Side chains at the interface of a minibinder and a DinB family protein

A lysine near the end of the target chain stood out in this site, a charged residue among leucines and aromatic rings. The target was a DinB family protein from Hymenobacter, and the binder was a 64-residue minibinder with two helices.

Target sequence: MTEPKRIADQLRRAFDGDAWSGSSLQQTLAGITAAQAAAYPWPGVHTIGELVCHLAAWTATAAQRVQAREHTPMTRDDWPAFPVVADEAAWLRARQELHEAHEQLVALTEALPAAELDTVLGDVRERADGSGVTIYVLLHGIIQHYLYHAGQIALLRKFV

Starting binder sequence: ELVYDRLTPEEQRELEAILAKYAAELAEAEKRGASNEVIGEIQKRWLAELDRFLEEAEERRRQQ

Predicted complex (target, then binder):
Amino acid sequence: MTEPKRIADQLRRAFDGDAWSGSSLQQTLAGITAAQAAAYPWPGVHTIGELVCHLAAWTATAAQRVQAREHTPMTRDDWPAFPVVADEAAWLRARQELHEAHEQLVALTEALPAAELDTVLGDVRERADGSGVTIYVLLHGIIQHYLYHAGQIALLRKFV
Amino acid sequence: ELVYDRLTPEEQRELEAILAKYAAELAEAEKRGASNEVIGEIQKRWLAELDRFLEEAEERRRQQ
Repeated sequence: MTEPKRIADQLRRAFDGDAWSGSSLQQTLAGITAAQAAAYPWPGVHTIGELVCHLAAWTATAAQRVQAREHTPMTRDDWPAFPVVADEAAWLRARQELHEAHEQLVALTEALPAAELDTVLGDVRERADGSGVTIYVLLHGIIQHYLYHAGQIALLRKFV
Repeated sequence: ELVYDRLTPEEQRELEAILAKYAAELAEAEKRGASNEVIGEIQKRWLAELDRFLEEAEERRRQQ
């Protein structure tokens, strides 16, 4: 198995879960209602719906950057708005958009030649700006992003 | 009524302390490059601690 295919496998495990020690993002989202997704569990935190939209935005951005082989600007908000009242259509759409972004990223990752993992994303001036990570670093960053926010959602759902 | 709103002010402060310790532990683990499995185990342990906290809070209410 090539390294891009190993990374794609890790993306799938974090998202769909065949994890022996932790819940995947999809397992953590299972059974969450539109009302729960819209609820603020306490002051100063994001809702579960906002977290799902945030995950979709960054996963789609990662896919775009892998496709382009460069640090393209984010075209969505970092924290897209989500309804603060139960909205079944919005909740379904948010989950669908996350799933679609994930599948796109997995497909792009599986198709990468192994040498492309070393491609630097960014421009020659990125030294201080935080751009210029490699595709390898970006993809592992998304895996970590899934894991981190899955834990956050598992925590928040106890309070809604 | 949300779970948080049913907690006493003292229980809310205890919850906030638990969440702060968890955030600090995760941040330190990420800073040291902990594996995804290690991060998942930290999260699992803190989720279990939150379950115990909530169960104890509910038990106190039943005894009143």

All structures and outcomes here were computed, and none was measured in an experiment.

In the starting model, that lysine, target K158, formed a salt bridge with binder D51. Binder L47, L50 and L54, also on the second helix, lay along target A154, L155, K158 and F159, while binder V3 and Y4, in the N-terminal loop, met target F159 and W42. Each round altered the best design so far, called the incumbent, and was judged against it.

Round 1 combined V3Y and E37N. In their presence, predicted binding appeared greatly diminished. Binder V3 had rested on target F159, and binder E37, on the second helix, had grazed target W20. The variant could not be placed reliably on the target. A tyrosine may have been too large for the valine's space, but neither change could be blamed separately, and both were dropped.

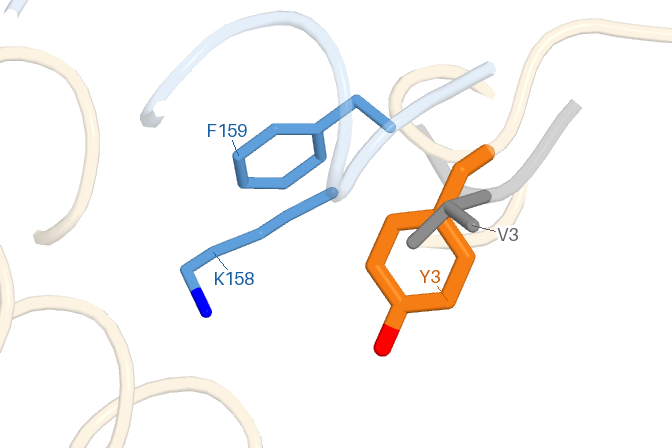
Close-up of V3Y, with the old side chain in gray, the new one in orange, and target K158 and F159 in blue. These views use one predicted model apiece and draw its polar contacts as dashes; only those that persist from model to model count as bonds in the text.

Round 2 tried G40W, and its predicted outcome was a less stable complex. Binder G40, on the second helix, had made no consistent contact, whereas the tryptophan reached target S21 and G22. Those small residues probably offered little nonpolar surface to bury so large a ring. The glycine stayed.

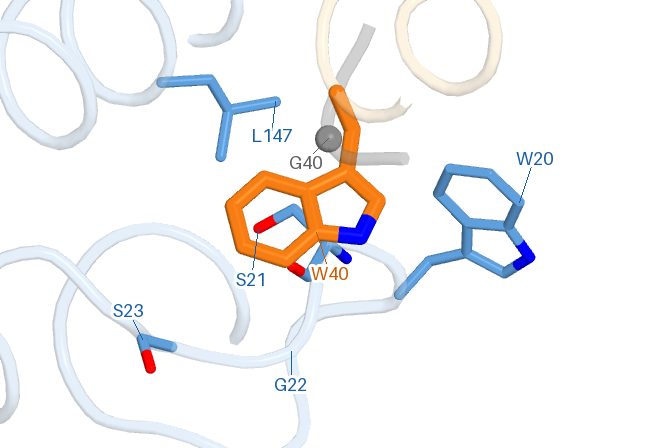
G40W with target W20, S21, G22, S23 and L147.

When introduced in round 3, A23N greatly improved predicted binding. Neither alanine nor asparagine at this first-helix position held a contact with the target, although elsewhere binder E37 settled against target W20. The effect may have been indirect, and the contacts did not explain its size. The A23N variant became the incumbent.

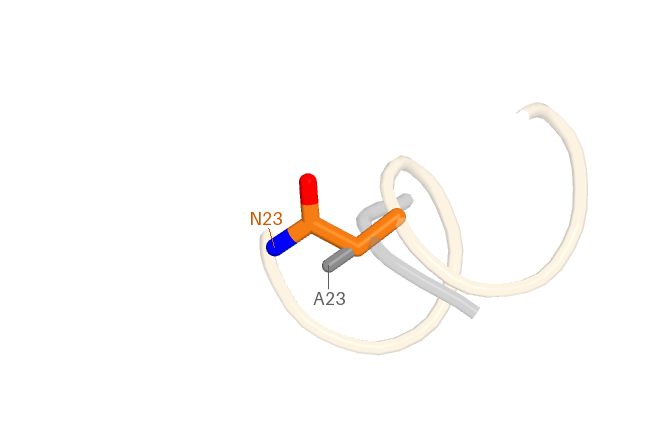
A23N, with no target residue near enough to be drawn.

Round 4 made L47G, and modelled engagement of the target was sharply reduced. Binder L47 had covered target A154, L155 and K158, while the glycine only brushed K158. Binder Q43 gained contact with target G151, but binder E37 no longer rested on target W20. In this background, the leucine apparently supplied nonpolar packing that its neighbours could not replace, and it was retained.

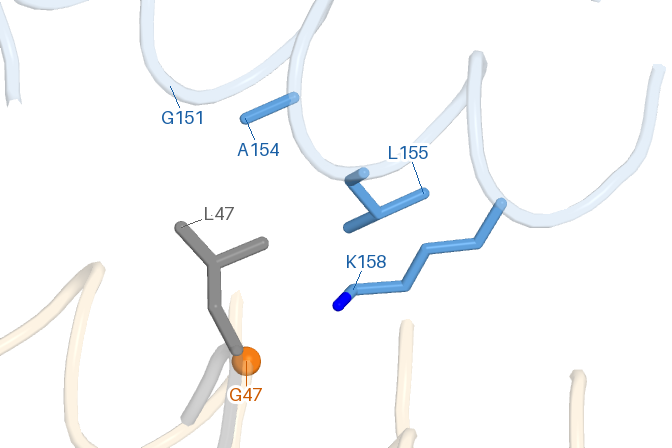
L47G with target G151, A154, L155 and K158.

Round 5 examined Q43F, and the predicted result was near parity with the incumbent. Binder Q43, on the second helix, had leaned on target L147 and hydrogen-bonded to its backbone. The phenylalanine instead spread across target Y148, G151, Q152 and L155, where the glycine plausibly left room for a ring. Binder W46 picked up target L155 as binder L19 and Y22 lost it, and binder I39 left target L147. Gains and losses seemed to cancel, and the change was not kept.

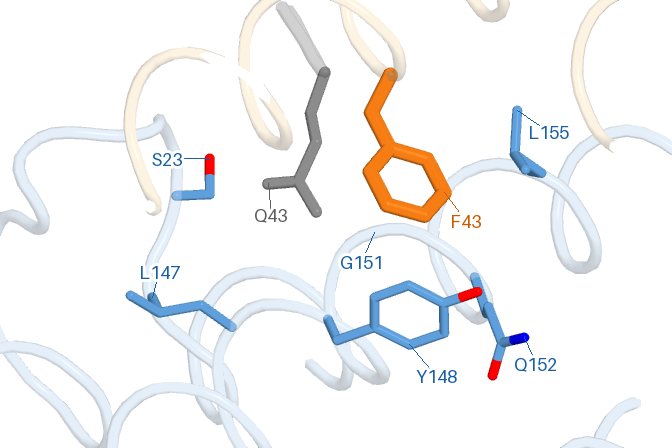
Q43F with target L147, Y148, G151, Q152 and L155.

In the presence of L2I, the change in round 6, predicted binding appeared much weaker. Binder L2, in the N-terminal loop, had only skimmed target A39, Y40, P41 and F159, yet the variant had no dependable placement. Isoleucine branches closer to the backbone and may have disturbed the loop, but such light contacts did not explain the loss. The incumbent stood.

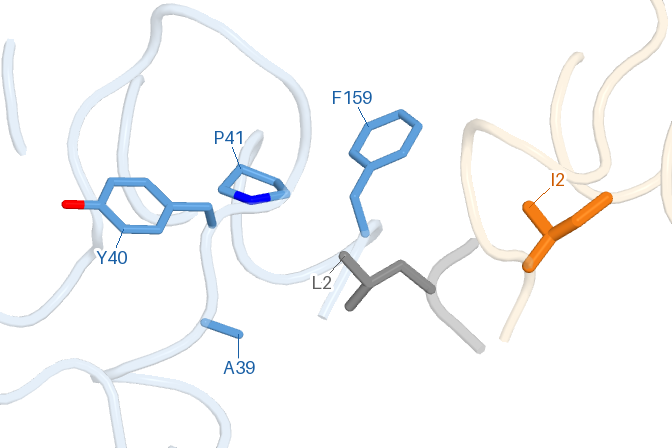
L2I, with the variant laid onto the earlier design's pose beside target A39, Y40, P41 and F159.

Round 7 tried E37F, and its computed outcome was a strongly destabilized complex. Binder E37 had lain against target W20, and the phenylalanine touched both W20 and S21. Binder Q43 gained a hydrogen bond to the backbone of target Y148, while binder I39 lost target L147. A flexible, charged side chain may have suited this spot better than a rigid ring. The glutamate remained.

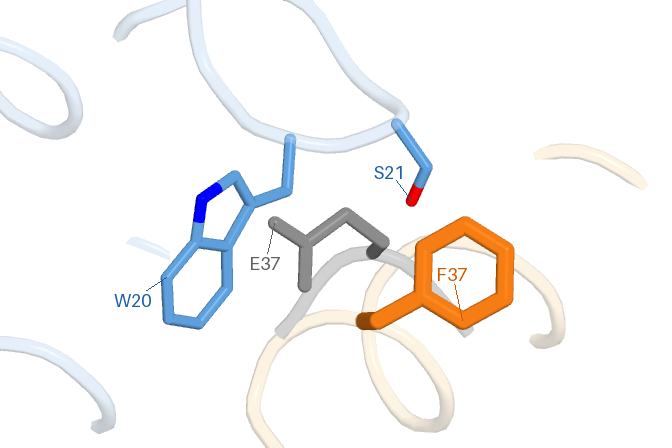
E37F with target W20 and S21.

Introduced together in round 8, Q12K and Q43F improved predicted binding. Binder position 12, on the first helix, had no lasting target contact before or after. Binder F43 again traded the hydrogen bond to target L147 for packing across Y148, G151, Q152 and L155. The surrounding shifts of round 5 recurred, and binder K44 now also met target S21. Since Q43F alone had been neutral on the same incumbent, Q12K appeared to tip the balance, perhaps through charge or helix positioning. Both changes were carried forward.

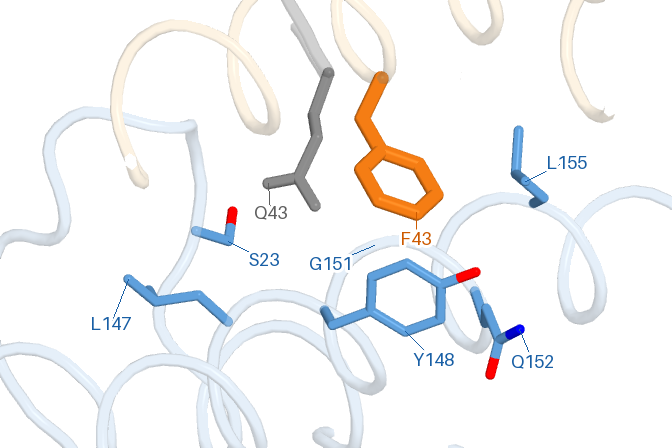
Q43F beside target S23, L147, Y148, G151, Q152 and L155.

Round 9 made Y4L, and predicted engagement fell far below the incumbent's. Binder Y4 had nestled against W42 and P43 in a target loop, whereas the leucine variant yielded no trustworthy arrangement. Aromatic rings pack well on tryptophan and proline, and leucine probably could not reproduce that flat surface. The tyrosine stayed.

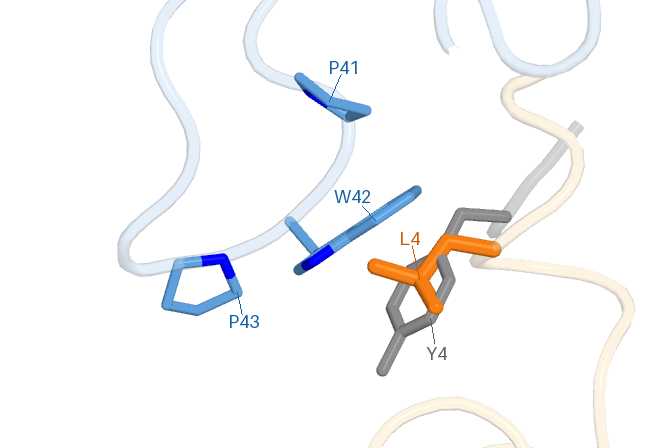
Y4L with target P41, W42 and P43.

Round 10 examined D51Q, and the result was a large loss in predicted binding. Binder D51 had formed the salt bridge with target K158, and with glutamine the binder's position became uncertain. Glutamine can form hydrogen bonds but is longer and uncharged, which suggested that the charge pair helped locate the second helix. The change was discarded.

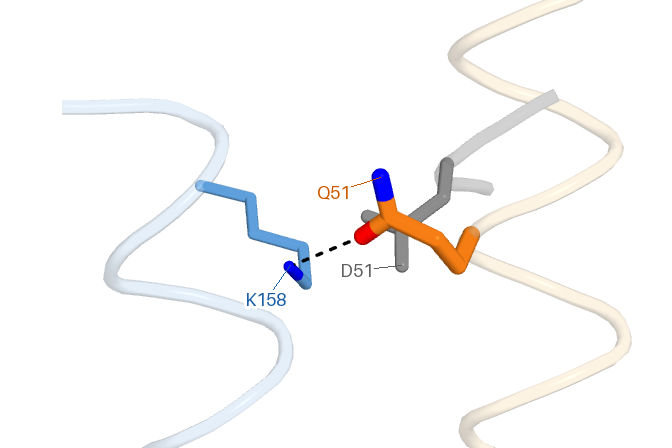
D51Q with target K158.

With L50W present in round 11, modelled binding appeared greatly diminished. In the incumbent, binder L50 had bridged target L155 and F159. The tryptophan met G151 and L155 instead, and binder L47 lost its contact with target K158. The bulky ring seemed to fit poorly where leucine had joined two hydrophobic neighbours, and the incumbent was unchanged.

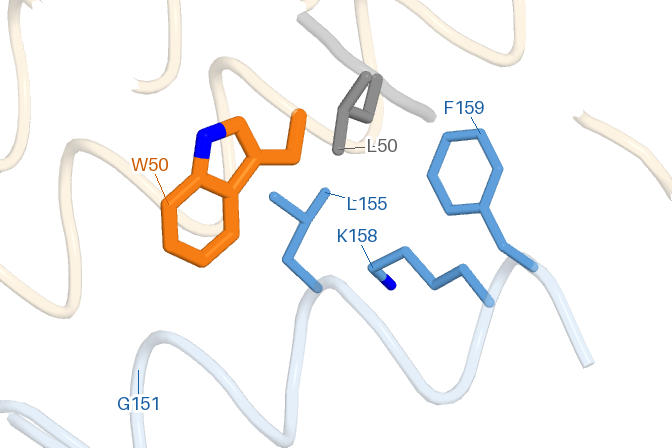
L50W with target G151, L155, K158 and F159.

Round 12 applied L47G to the current incumbent, and the predicted outcome was a more stable complex. Binder L47 had again covered target A154, L155 and K158, and the glycine only grazed the latter two. Binder F53 now reached target F159, while binder K44 left target S21. The same change had been costly in round 4, before Q12K and Q43F. One possible reading was that, with binder F43 and W46 already on target L155, removing the leucine let the helix settle differently. L47G joined the incumbent.

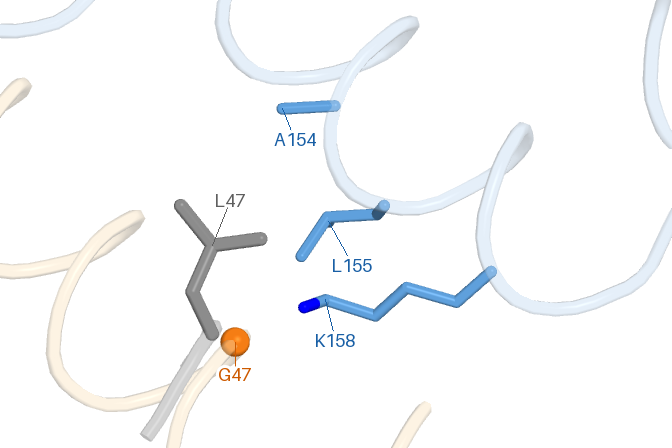
L47G with target A154, L155 and K158.

When introduced in round 13, L19F and D51S severely impaired predicted binding. Binder position 19, on the first helix, contacted target W42 with either side chain. Binder S51 kept a hydrogen bond to target K158 in place of the salt bridge. Elsewhere, binder E30 lost its hydrogen bond and packing with target Y148, and binder N36 lost target Q144. A cost from removing the charge would agree with round 10, but the two changes were not separated. Neither was kept.

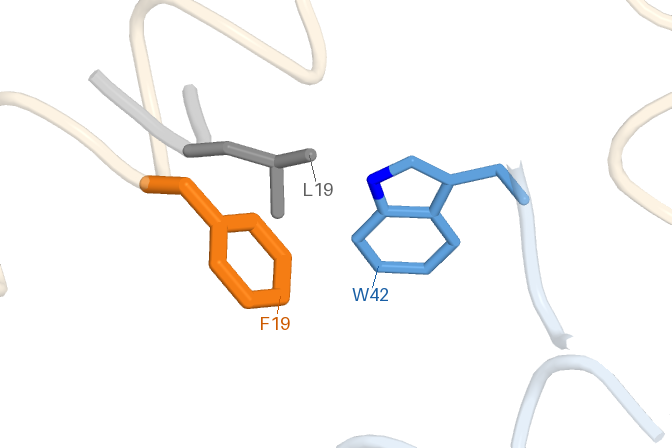
L19F with target W42.

Round 14 made L50H, and computed engagement was greatly reduced. Binder L50 had sat on target L155 and F159, but the variant docked differently, with the histidine just brushing target A89 and R93. Together with L50W, this suggested that the position needed a nonpolar side chain of moderate size. The leucine was retained.

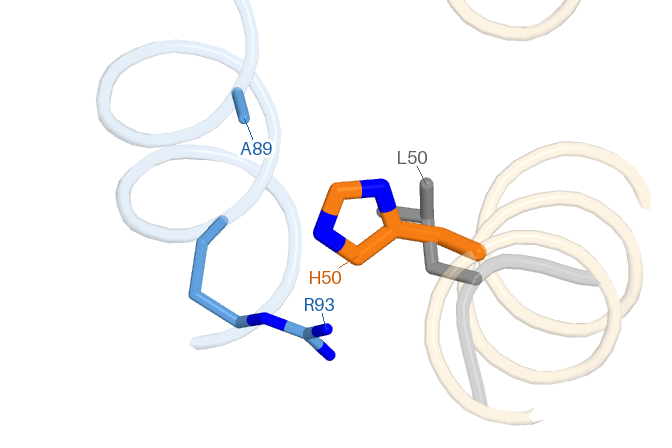
L50H, with the old binder laid onto the new pose near target A89 and R93.

Round 15 examined A17E, and predicted binding was roughly level with the incumbent's. Neither side chain at this first-helix position made a persistent target contact, so the added charge probably faced solvent. The change was not adopted.

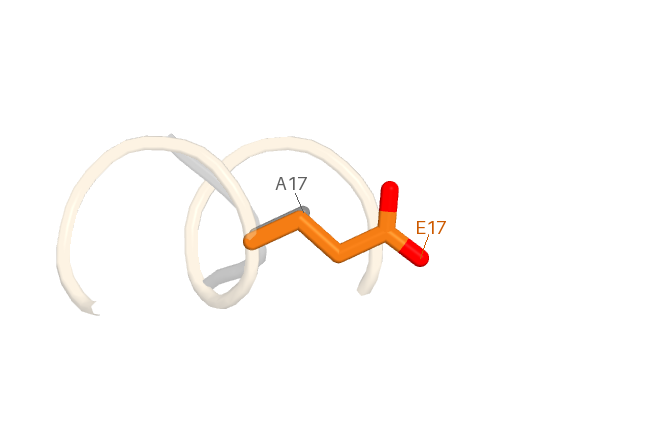
A17E, with no target residue near enough to be drawn.

In the presence of L54V, in round 16, predicted binding appeared essentially unaffected. Binder L54 had touched target K158 and F159, and the shorter valine kept only F159. New packing of binder D51 on target K158, and of binder L2 on target A39 and V160, may have compensated. The incumbent stayed.

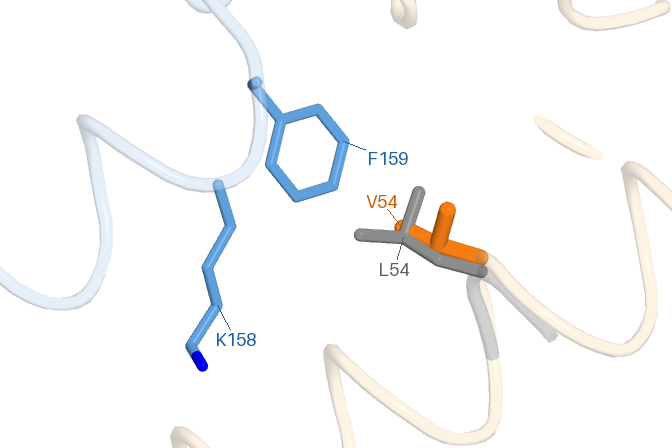
L54V with target K158 and F159.

The best design of the series was therefore the incumbent from round 12, carrying Q12K, A23N, Q43F and L47G. It ranked far above the start in predicted binding, and its interface was modelled with confidence.

Final binder sequence: ELVYDRLTPEEKRELEAILAKYNAELAEAEKRGASNEVIGEIFKRWGAELDRFLEEAEERRRQQ

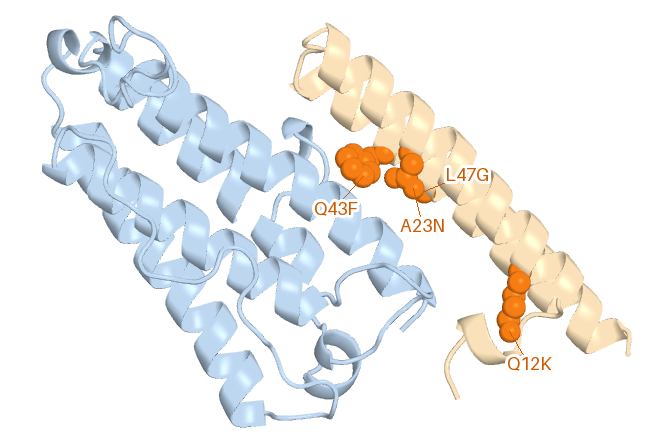
The whole final complex, with the target in pale blue, the binder in pale orange, and side chains that differ from the start as orange spheres.

The predictions favored a binder that covered target L155 and F159 with hydrophobic side chains and offered target K158 a negative charge. Binder V3, L15, W46, L50, F53 and L54 supplied the cover, with leucine preferred at position 50 and valine tolerated at 54, and binder D51 supplied the charge. An aromatic ring at binder position 4 suited target W42 and P43, while binder L26 and E30 met target Y148. Binder F43 lay over target G151, although it brought a gain only alongside K12, and glycine at position 47 was favored only once both were present. Binder K12 and N23 were favored without steady target contacts of their own.

The predictions disfavored large aromatics at binder positions 37 and 40, tryptophan or histidine at 50, isoleucine at 2, leucine at 4, and both variants that lacked the charge at 51. Added contact was an unreliable guide to predicted binding on this target, and the value of a side chain could depend on the changes already in place.